Designing a minibinder against a Spiribacter DNA repair methyltransferase

The target is methylated-DNA--[protein]-cysteine S-methyltransferase from Spiribacter. The site is an exposed beta strand and its neighboring strands and loops, which a 74-residue minibinder meets mainly with its first helix and first strand.

Target sequence: MIPPAVEIVAVSQLPAAPHRGLWHGPWGALLLIGDAHRLQRARFQGPQPAVAPPATPLPPPWGAQDPLRLTLRGTDFQQSVWQALAELRPGERVNYSELAARVDRRSAVRAVASAVAANPAPVLLPCHRVIRRDGTAGQYIGGRARKHRLLAWETPTGVTPNVPDTPRCQS

Starting binder: SKKEKILRSFINYVLSFLREQLKKPGDGFVIFYLGSAKDAEKVKKALKKFLKENPTKAKFSFAIFYEKGATFFR

Predicted starting complex, target first:
Amino acid sequence: MIPPAVEIVAVSQLPAAPHRGLWHGPWGALLLIGDAHRLQRARFQGPQPAVAPPATPLPPPWGAQDPLRLTLRGTDFQQSVWQALAELRPGERVNYSELAARVDRRSAVRAVASAVAANPAPVLLPCHRVIRRDGTAGQYIGGRARKHRLLAWETPTGVTPNVPDTPRCQS
Amino acid sequence: SKKEKILRSFINYVLSFLREQLKKPGDGFVIFYLGSAKDAEKVKKALKKFLKENPTKAKFSFAIFYEKGATFFR
């Protein structure tokens, strides 16, 4: 259940976004906000259900043949960082210094981390794939538990991570 | 069972989401990832009952993915 590749449309003004979606996955519930063709925001919602996702790839709600389109407002710097996030592949992990190098801002690691934290569409823009240099997951918009579930689910060992048991927070 | 309680809690959460969306203009969608076709049928049945009892002009689309298949409905 890996989100499809995303295409960012940078805008100075966000369009009307009357459509709401609820996307349940290993992250729990994710509220999606947008219109018929483009999303512009995602927010984690509600409690984490324990129901495991299927092993098959998740088709996008907008169509499996097209990249997910995100309409994002932000500074040029934020947009460059978000574009670099969109290029991270499932199972790929980078640290903040490596991400800063990818946007040609090696000396701006803290600013890069701030832009990562300002991600308007977690899961869809895979900021969970950015980890600390010491290999620890670090902070995450959706909380550390969600970050660990996403990373484990995306593990490239050819196995859907222990998804049936991932959201077991109950005794 | 614990699985049944969790599934029921999830169904109730989705119904609560739909109730709020029926108060607003705009189309919507819900995507589920469930472990079994049996669970998928339970969810579909509950959602179809809800939509029958709460008619709306808004179009809501549902996709339920499970281990060996998928179902789509409105």
């Amino acid at each position: 259940m890996i989100p499809p590749a995303v295409e960012i449309v940078a805008v100075s003004q966000l369009p009307a976004a009357p459509h709401r979606g609820l996307w349940h996955g290993p992250w729990g519930a994710l509220l999606l906000i947008g219109d018929a063709h483009r999303l512009q925001r995602a927010r984690f919602q509600g409690p984490q259900p324990a129901v495991a996702p299927p092993a098959t790839p998740l088709p996008p709600p907008w169509g499996a043949q097209d990249p997910l389109r995100l309409t994002l407002r932000g500074t040029d710097f934020q947009q460059s960082v978000w574009q670099a996030l969109a290029e991270l592949r499932p199972g790929e992990r980078v640290n903040y210094s490596e991400l800063a190098a990818r946007v040609d801002r090696r000396s701006a690691v803290r600013a890069v981390a701030s832009a990562v934290a300002a991600n308007p569409a977690p899961v869809l823009l895979p900021c969970h794939r950015v980890i600390r240099r010491d290999g620890t997951a670090g902070q995450y918009i959706g909380g550390r538990a969600r970050k660990h579930r996403l990373l484990a689910w995306e593990t490239p060992t050819g196995v859907t991570p222990n998804v049936p048991d991932t959201p077991r927070c109950q005794s | 069972s614990k699985k049944e309680k969790i599934l029921r809690s999830f169904i109730n959460y989705v119904l609560s989401f739909l109730r709020e969306q029926l108060k607003k203009p705009g189309d919507g969608f819900v995507i589920f990832y469930l472990g079994s076709a049996k669970d998928a049928e339970k969810v579909k049945k509950a959602l179809k009952k809800f939509l029958k009892e709460n008619p709306t002009k808004a179009k809501f689309s549902f996709a339920i993915f499970y281990e060996k298949g998928a179902t789509f409905f409105r």

Every complex described here is a computed model, and every outcome is a prediction drawn from those models rather than a measurement. Substitutions are always in the binder, and each candidate is compared with the current lead, the best design up to that point.

1. Q: Loop residue Gly26 only grazes target Pro18. Is Gly26Glu predicted to be deleterious to binding?
A: No, it is about neutral, and the starting design remains the current lead. The glutamate rests against target Pro18, and binder Tyr13 gains a hydrogen bond to target Gln45, but these contacts bring no clear benefit.

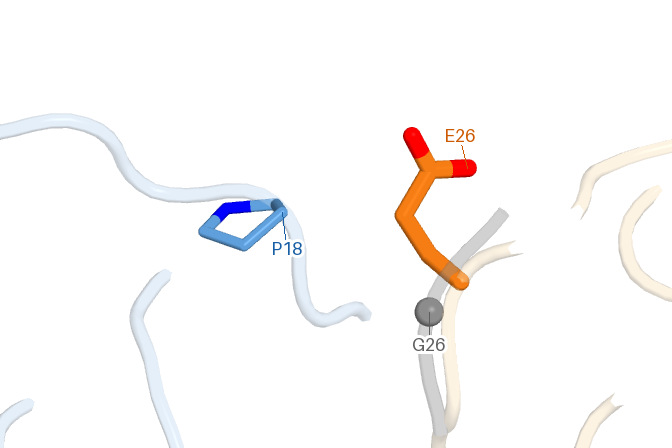
Gly26Glu beside target Pro18, with the old residue in gray, the new one in orange and the target's residues in blue. In every panel, a dashed line is a polar contact in that particular model; the text goes by what most predictions agree on, which may be fewer bonds.

2. Q: Phe10, on the first helix, lies against target His24. Is the Phe10Glu candidate predicted to bind worse than the current lead?
A: No, better, and the substitution is kept. Glu10 hydrogen-bonds to target His24 and also contacts target Ala50 and Val51. A polar partner probably suits the histidine better than a purely hydrophobic ring does.

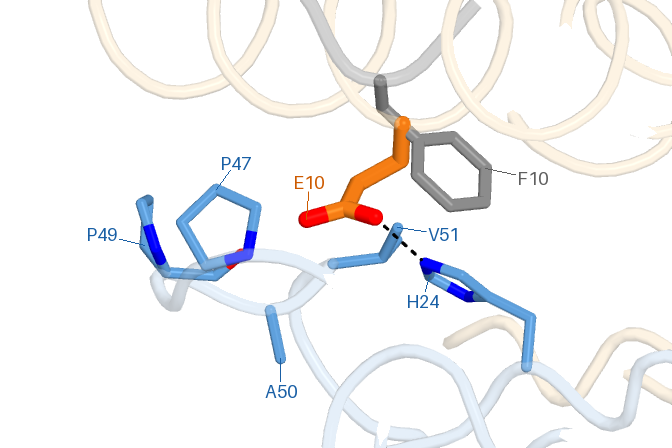
Phe10Glu with target His24, Ala50 and Val51.

3. Q: Gly28, on the first strand, brushes target Arg20. Is the design expected to be a worse binder after Gly28Ala?
A: No, it is expected to bind better and becomes the current lead. Ala28 still makes little contact, but binder Ile6 now meets target Val51, and binder Glu10 hydrogen-bonds to that valine's backbone. Alanine is less flexible than glycine and may steady the strand.

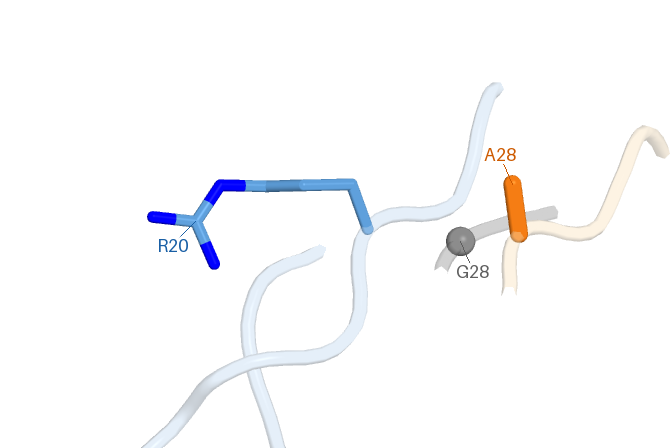
Gly28Ala beside target Arg20.

4. Q: Helix residue Phe17 covers target Arg20, Gly21 and Leu22. Does Phe17Ile cost any predicted binding?
A: Yes, a great deal, so it is dropped. The candidate cannot be placed reliably on the target. A broad ring plausibly fills the space over the target glycine in a way that a shorter, branched side chain cannot.

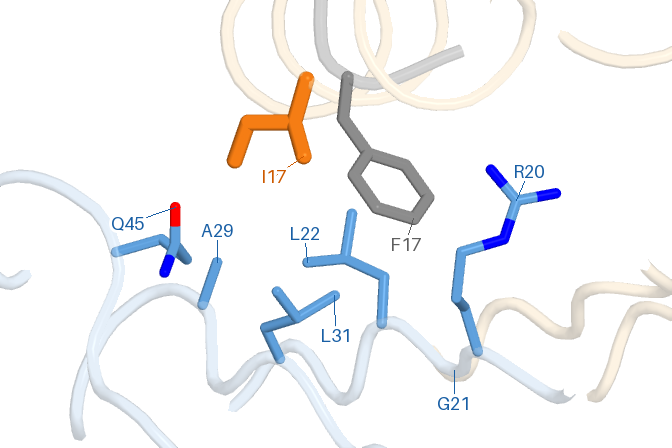
Phe17Ile with target Arg20, Gly21, Leu22 and nearby residues.

5. Q: Val30, on the first strand, makes only slight contact with target Leu22. Is the Val30Trp candidate predicted to be a stronger binder?
A: No, it is predicted to be far weaker, and Val30 stays. No dependable bound arrangement emerges. Tryptophan may be too bulky here, disturbing either the binder's fold or its strand pairing with the target.

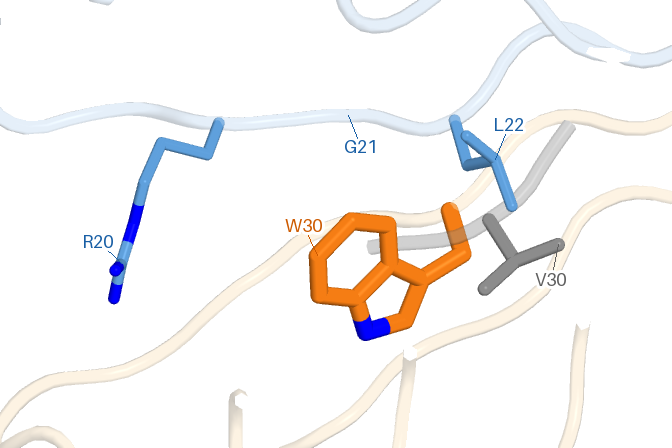
Val30Trp with target Arg20, Gly21 and Leu22.

6. Q: Loop residue Asp27 sits against target His19. Is Asp27Ser deleterious to modeled binding?
A: Yes, strongly, and it is set aside. Ser27 hydrogen-bonds to target His19 and pairs its backbone with target Arg20, while binder Glu10 loses its bond to the backbone of target Val51. These changes do not readily explain so large a drop, though losing negative charge near the histidine and arginine may contribute.

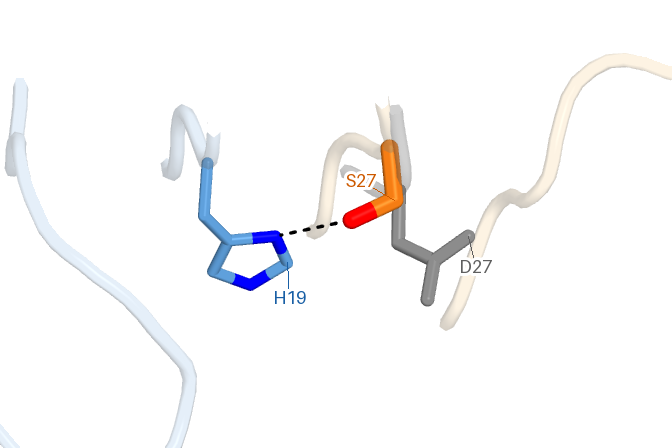
Asp27Ser beside target His19.

7. Q: Tyr33, on the first strand, nestles among target Trp23, Trp27, Leu58 and Trp153. It also hydrogen-bonds to the backbone of target Pro59 and pairs its own backbone with target His24. Is the Tyr33Asp candidate predicted to bind worse than the current lead?
A: Yes, far worse, so tyrosine stays. Asp33 keeps the backbone pairing but otherwise contacts target Met1 and Pro53. A small, charged side chain is probably a poor replacement for a ring in this hydrophobic cluster.

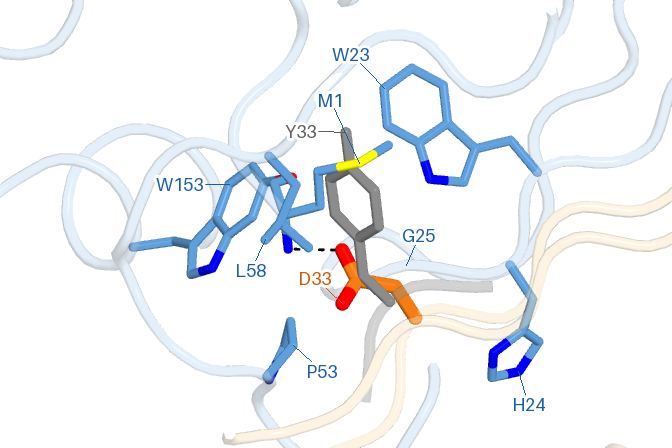
Tyr33Asp with target Met1, Trp23, His24, Pro53, Leu58 and Trp153.

8. Q: In the current lead, which carries Phe10Glu/Gly28Ala, Gly26 lightly touches target His19. Is this design expected to be a worse binder after Gly26Glu?
A: No, it is expected to bind better, and Glu26 is carried forward. It leans on target Pro18, and binder Val14 reaches target His24, although binder Asp27 leaves target His19 and binder Lys24 nears the like-charged target Arg20. The same substitution is neutral in candidate 1, so its value appears to depend on the substitutions already present.

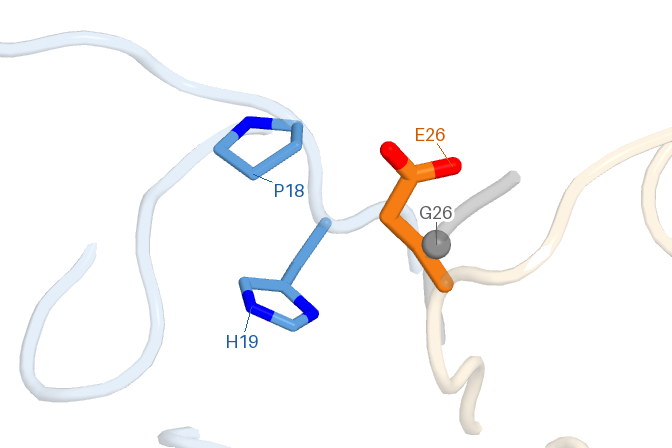
Gly26Glu with target Pro18 and His19.

9. Q: Phe17 spans target Arg20 to Leu22, while strand residue Ile31 contacts target Trp23 and Pro61 and pairs its backbone with target Leu22 and His24. Does Phe17Met/Ile31Phe cost any predicted binding?
A: Yes, much is lost, and neither is kept. The model gives no trustworthy placement. Removing the ring at position 17 is a plausible cause, as in candidate 4, but crowding at position 31 could also contribute, and the effects cannot be separated.

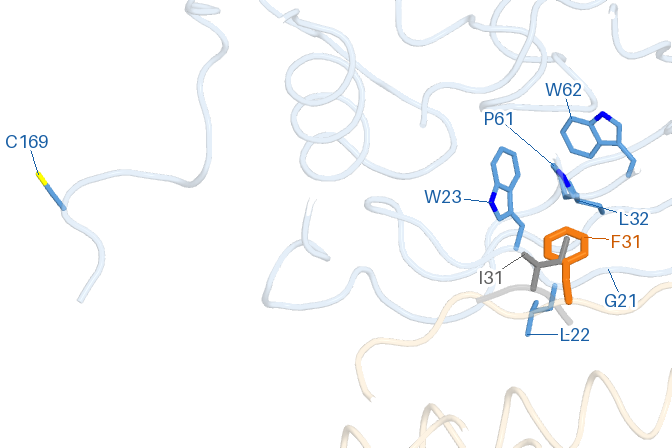
Ile31Phe with target Leu22, Trp23, Pro61 and Trp62.

10. Q: Strand residue Phe29 pairs its backbone with target Arg20 and Leu22 and contacts target Arg20, Gly21, Leu32 and Cys169. Is the Phe29Val candidate predicted to be a stronger binder?
A: No, it is predicted to be much weaker and is discarded. Its position on the target is uncertain. Valine generally suits strands, but it probably lacks the reach to cover this surface.

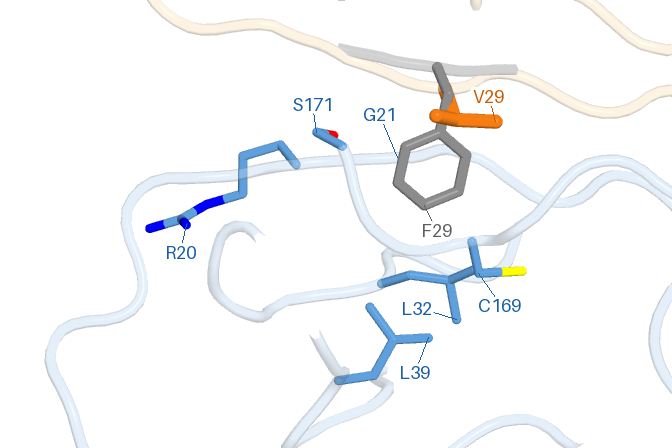
Phe29Val laid onto the earlier design's pose, with target Arg20, Gly21, Leu32 and Cys169.

11. Q: In the loop after the first strand, Leu34 rests on target Val51, and Gly35 shares a backbone hydrogen bond with target Ala52. Is Leu34Ala/Gly35Ala predicted to be deleterious to binding?
A: No, it is advantageous, and both are kept. Ala34 only skims target Leu58, and Ala35 makes no lasting contact. Binder Asp27 regains target His19 and binder Phe29 reaches target Asp35 and Ala36, while the helix loses some contact with target Ala50 and Val51. The binder may settle differently, but neither substitution can be credited alone.

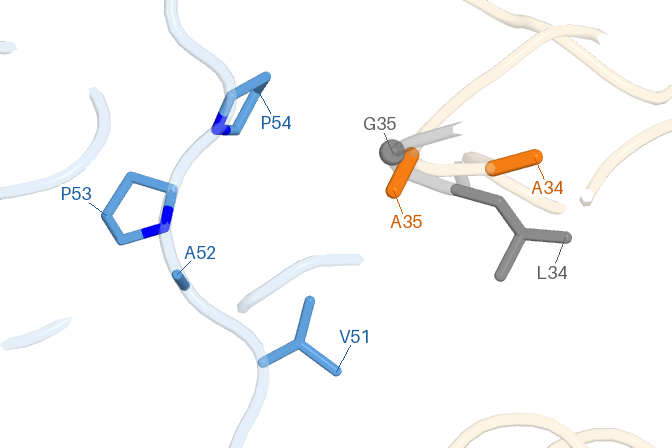
Leu34Ala/Gly35Ala with target Val51, Ala52, Pro53 and Pro54.

12. Q: Helix residue Gln21 just reaches target Arg20. Is the Gln21His candidate predicted to bind worse than the current lead?
A: Yes, worse, so Gln21 stays. His21 lies more fully against the arginine, but binder Glu26 loses contact with target His19. The stiffer side chain may nudge the adjoining binder loop out of place.

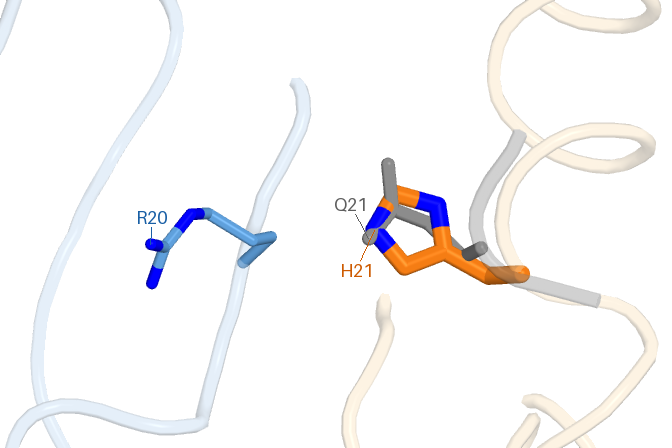
Gln21His beside target Arg20.

13. Q: Tyr66, on the second strand, has only glancing contact with target Leu58 and Pro59. Is the design expected to be a worse binder after Tyr66Val?
A: Yes, it is expected to bind worse, and the current lead stands. Val66 grazes only target Leu58, and binder Glu67 loses its hydrogen bond to target Thr56. The tyrosine may help by positioning its neighbor.

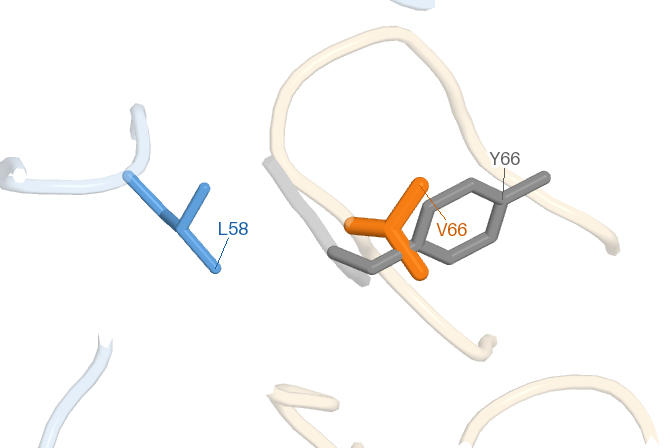
Tyr66Val beside target Leu58.

14. Q: Asp27 now contacts target His19 and makes a backbone hydrogen bond to it. Does Asp27Ile cost any predicted binding?
A: Yes, and it is not kept. Ile27 retains the contact without the bond. Binder Glu26 loses target His19, and binder Phe29 loses target Asp35 and Ala36. Together with the serine result, this suggests that aspartate's charge or its influence on loop shape matters.

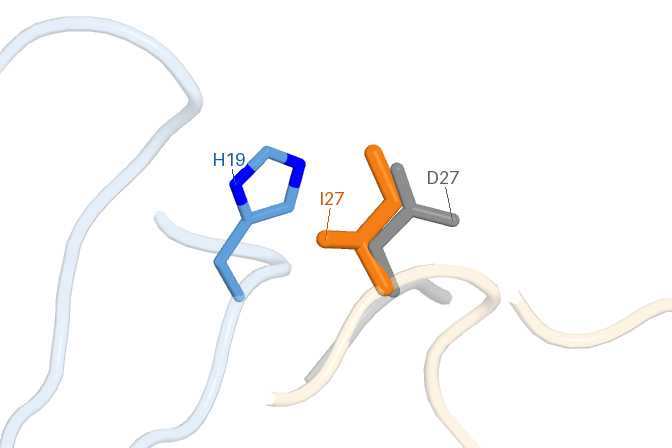
Asp27Ile beside target His19.

15. Q: Tyr33 lies among target Trp23, Gly25, Trp27, Leu58 and Trp153 and hydrogen-bonds to the backbones of target His24 and Pro59. Is the Tyr33His candidate predicted to be a stronger binder?
A: No, it is predicted to be weaker, and tyrosine is retained. His33 keeps the backbone pairing and hydrogen-bonds to target Trp23, but loses target Trp27, Pro59 and Trp153. Its smaller ring seems to do part of tyrosine's job, which fits a milder loss than with aspartate.

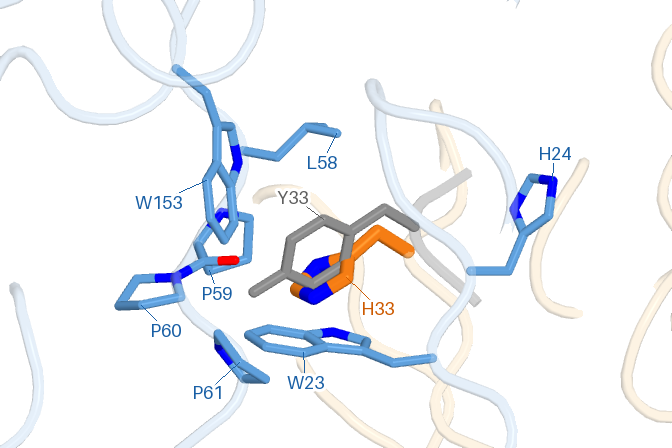
Tyr33His with target Trp23, His24, Leu58, Pro59 and Trp153.

The best design overall is candidate 11, which carries Phe10Glu/Gly26Glu/Gly28Ala/Leu34Ala/Gly35Ala. It is predicted to bind far better than the starting design, and its interface is modeled with confidence.

Final binder: SKKEKILRSEINYVLSFLREQLKKPEDAFVIFYAASAKDAEKVKKALKKFLKENPTKAKFSFAIFYEKGATFFR

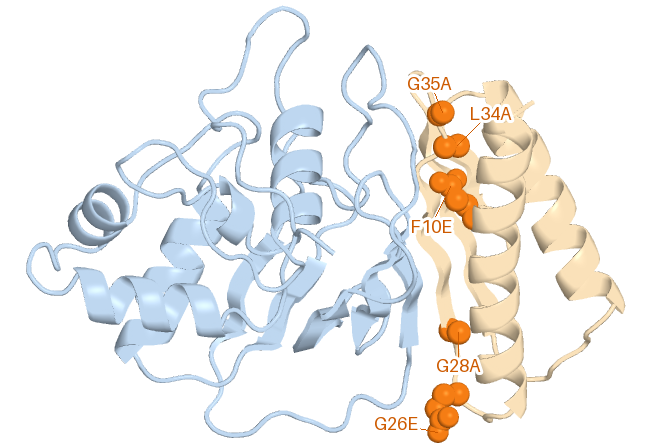
The whole final complex, with the target in pale blue, the binder in pale orange and the side chains that differ from the start as orange spheres.

The predictions favor a binder whose strand pairs with target Arg20, Leu22 and His24 through the backbones of Phe29, Ile31 and Tyr33, while those side chains cover the adjoining hydrophobic surface. Phenylalanine is favored at binder positions 17 and 29, near target Gly21, and tyrosine at 33, among the target's tryptophans. Around this core, they favor glutamate at binder position 10 by target His24 and aspartate at 27 by target His19. They also favor alanine at 28, glutamate at 26 once Glu10 and Ala28 are present, and alanines together at 34 and 35.

The predictions argue against shrinking or removing the binder's rings at 17, 29, 33 and 66, putting a bulky residue at 30, removing the acid at 27, or replacing Gln21 with histidine.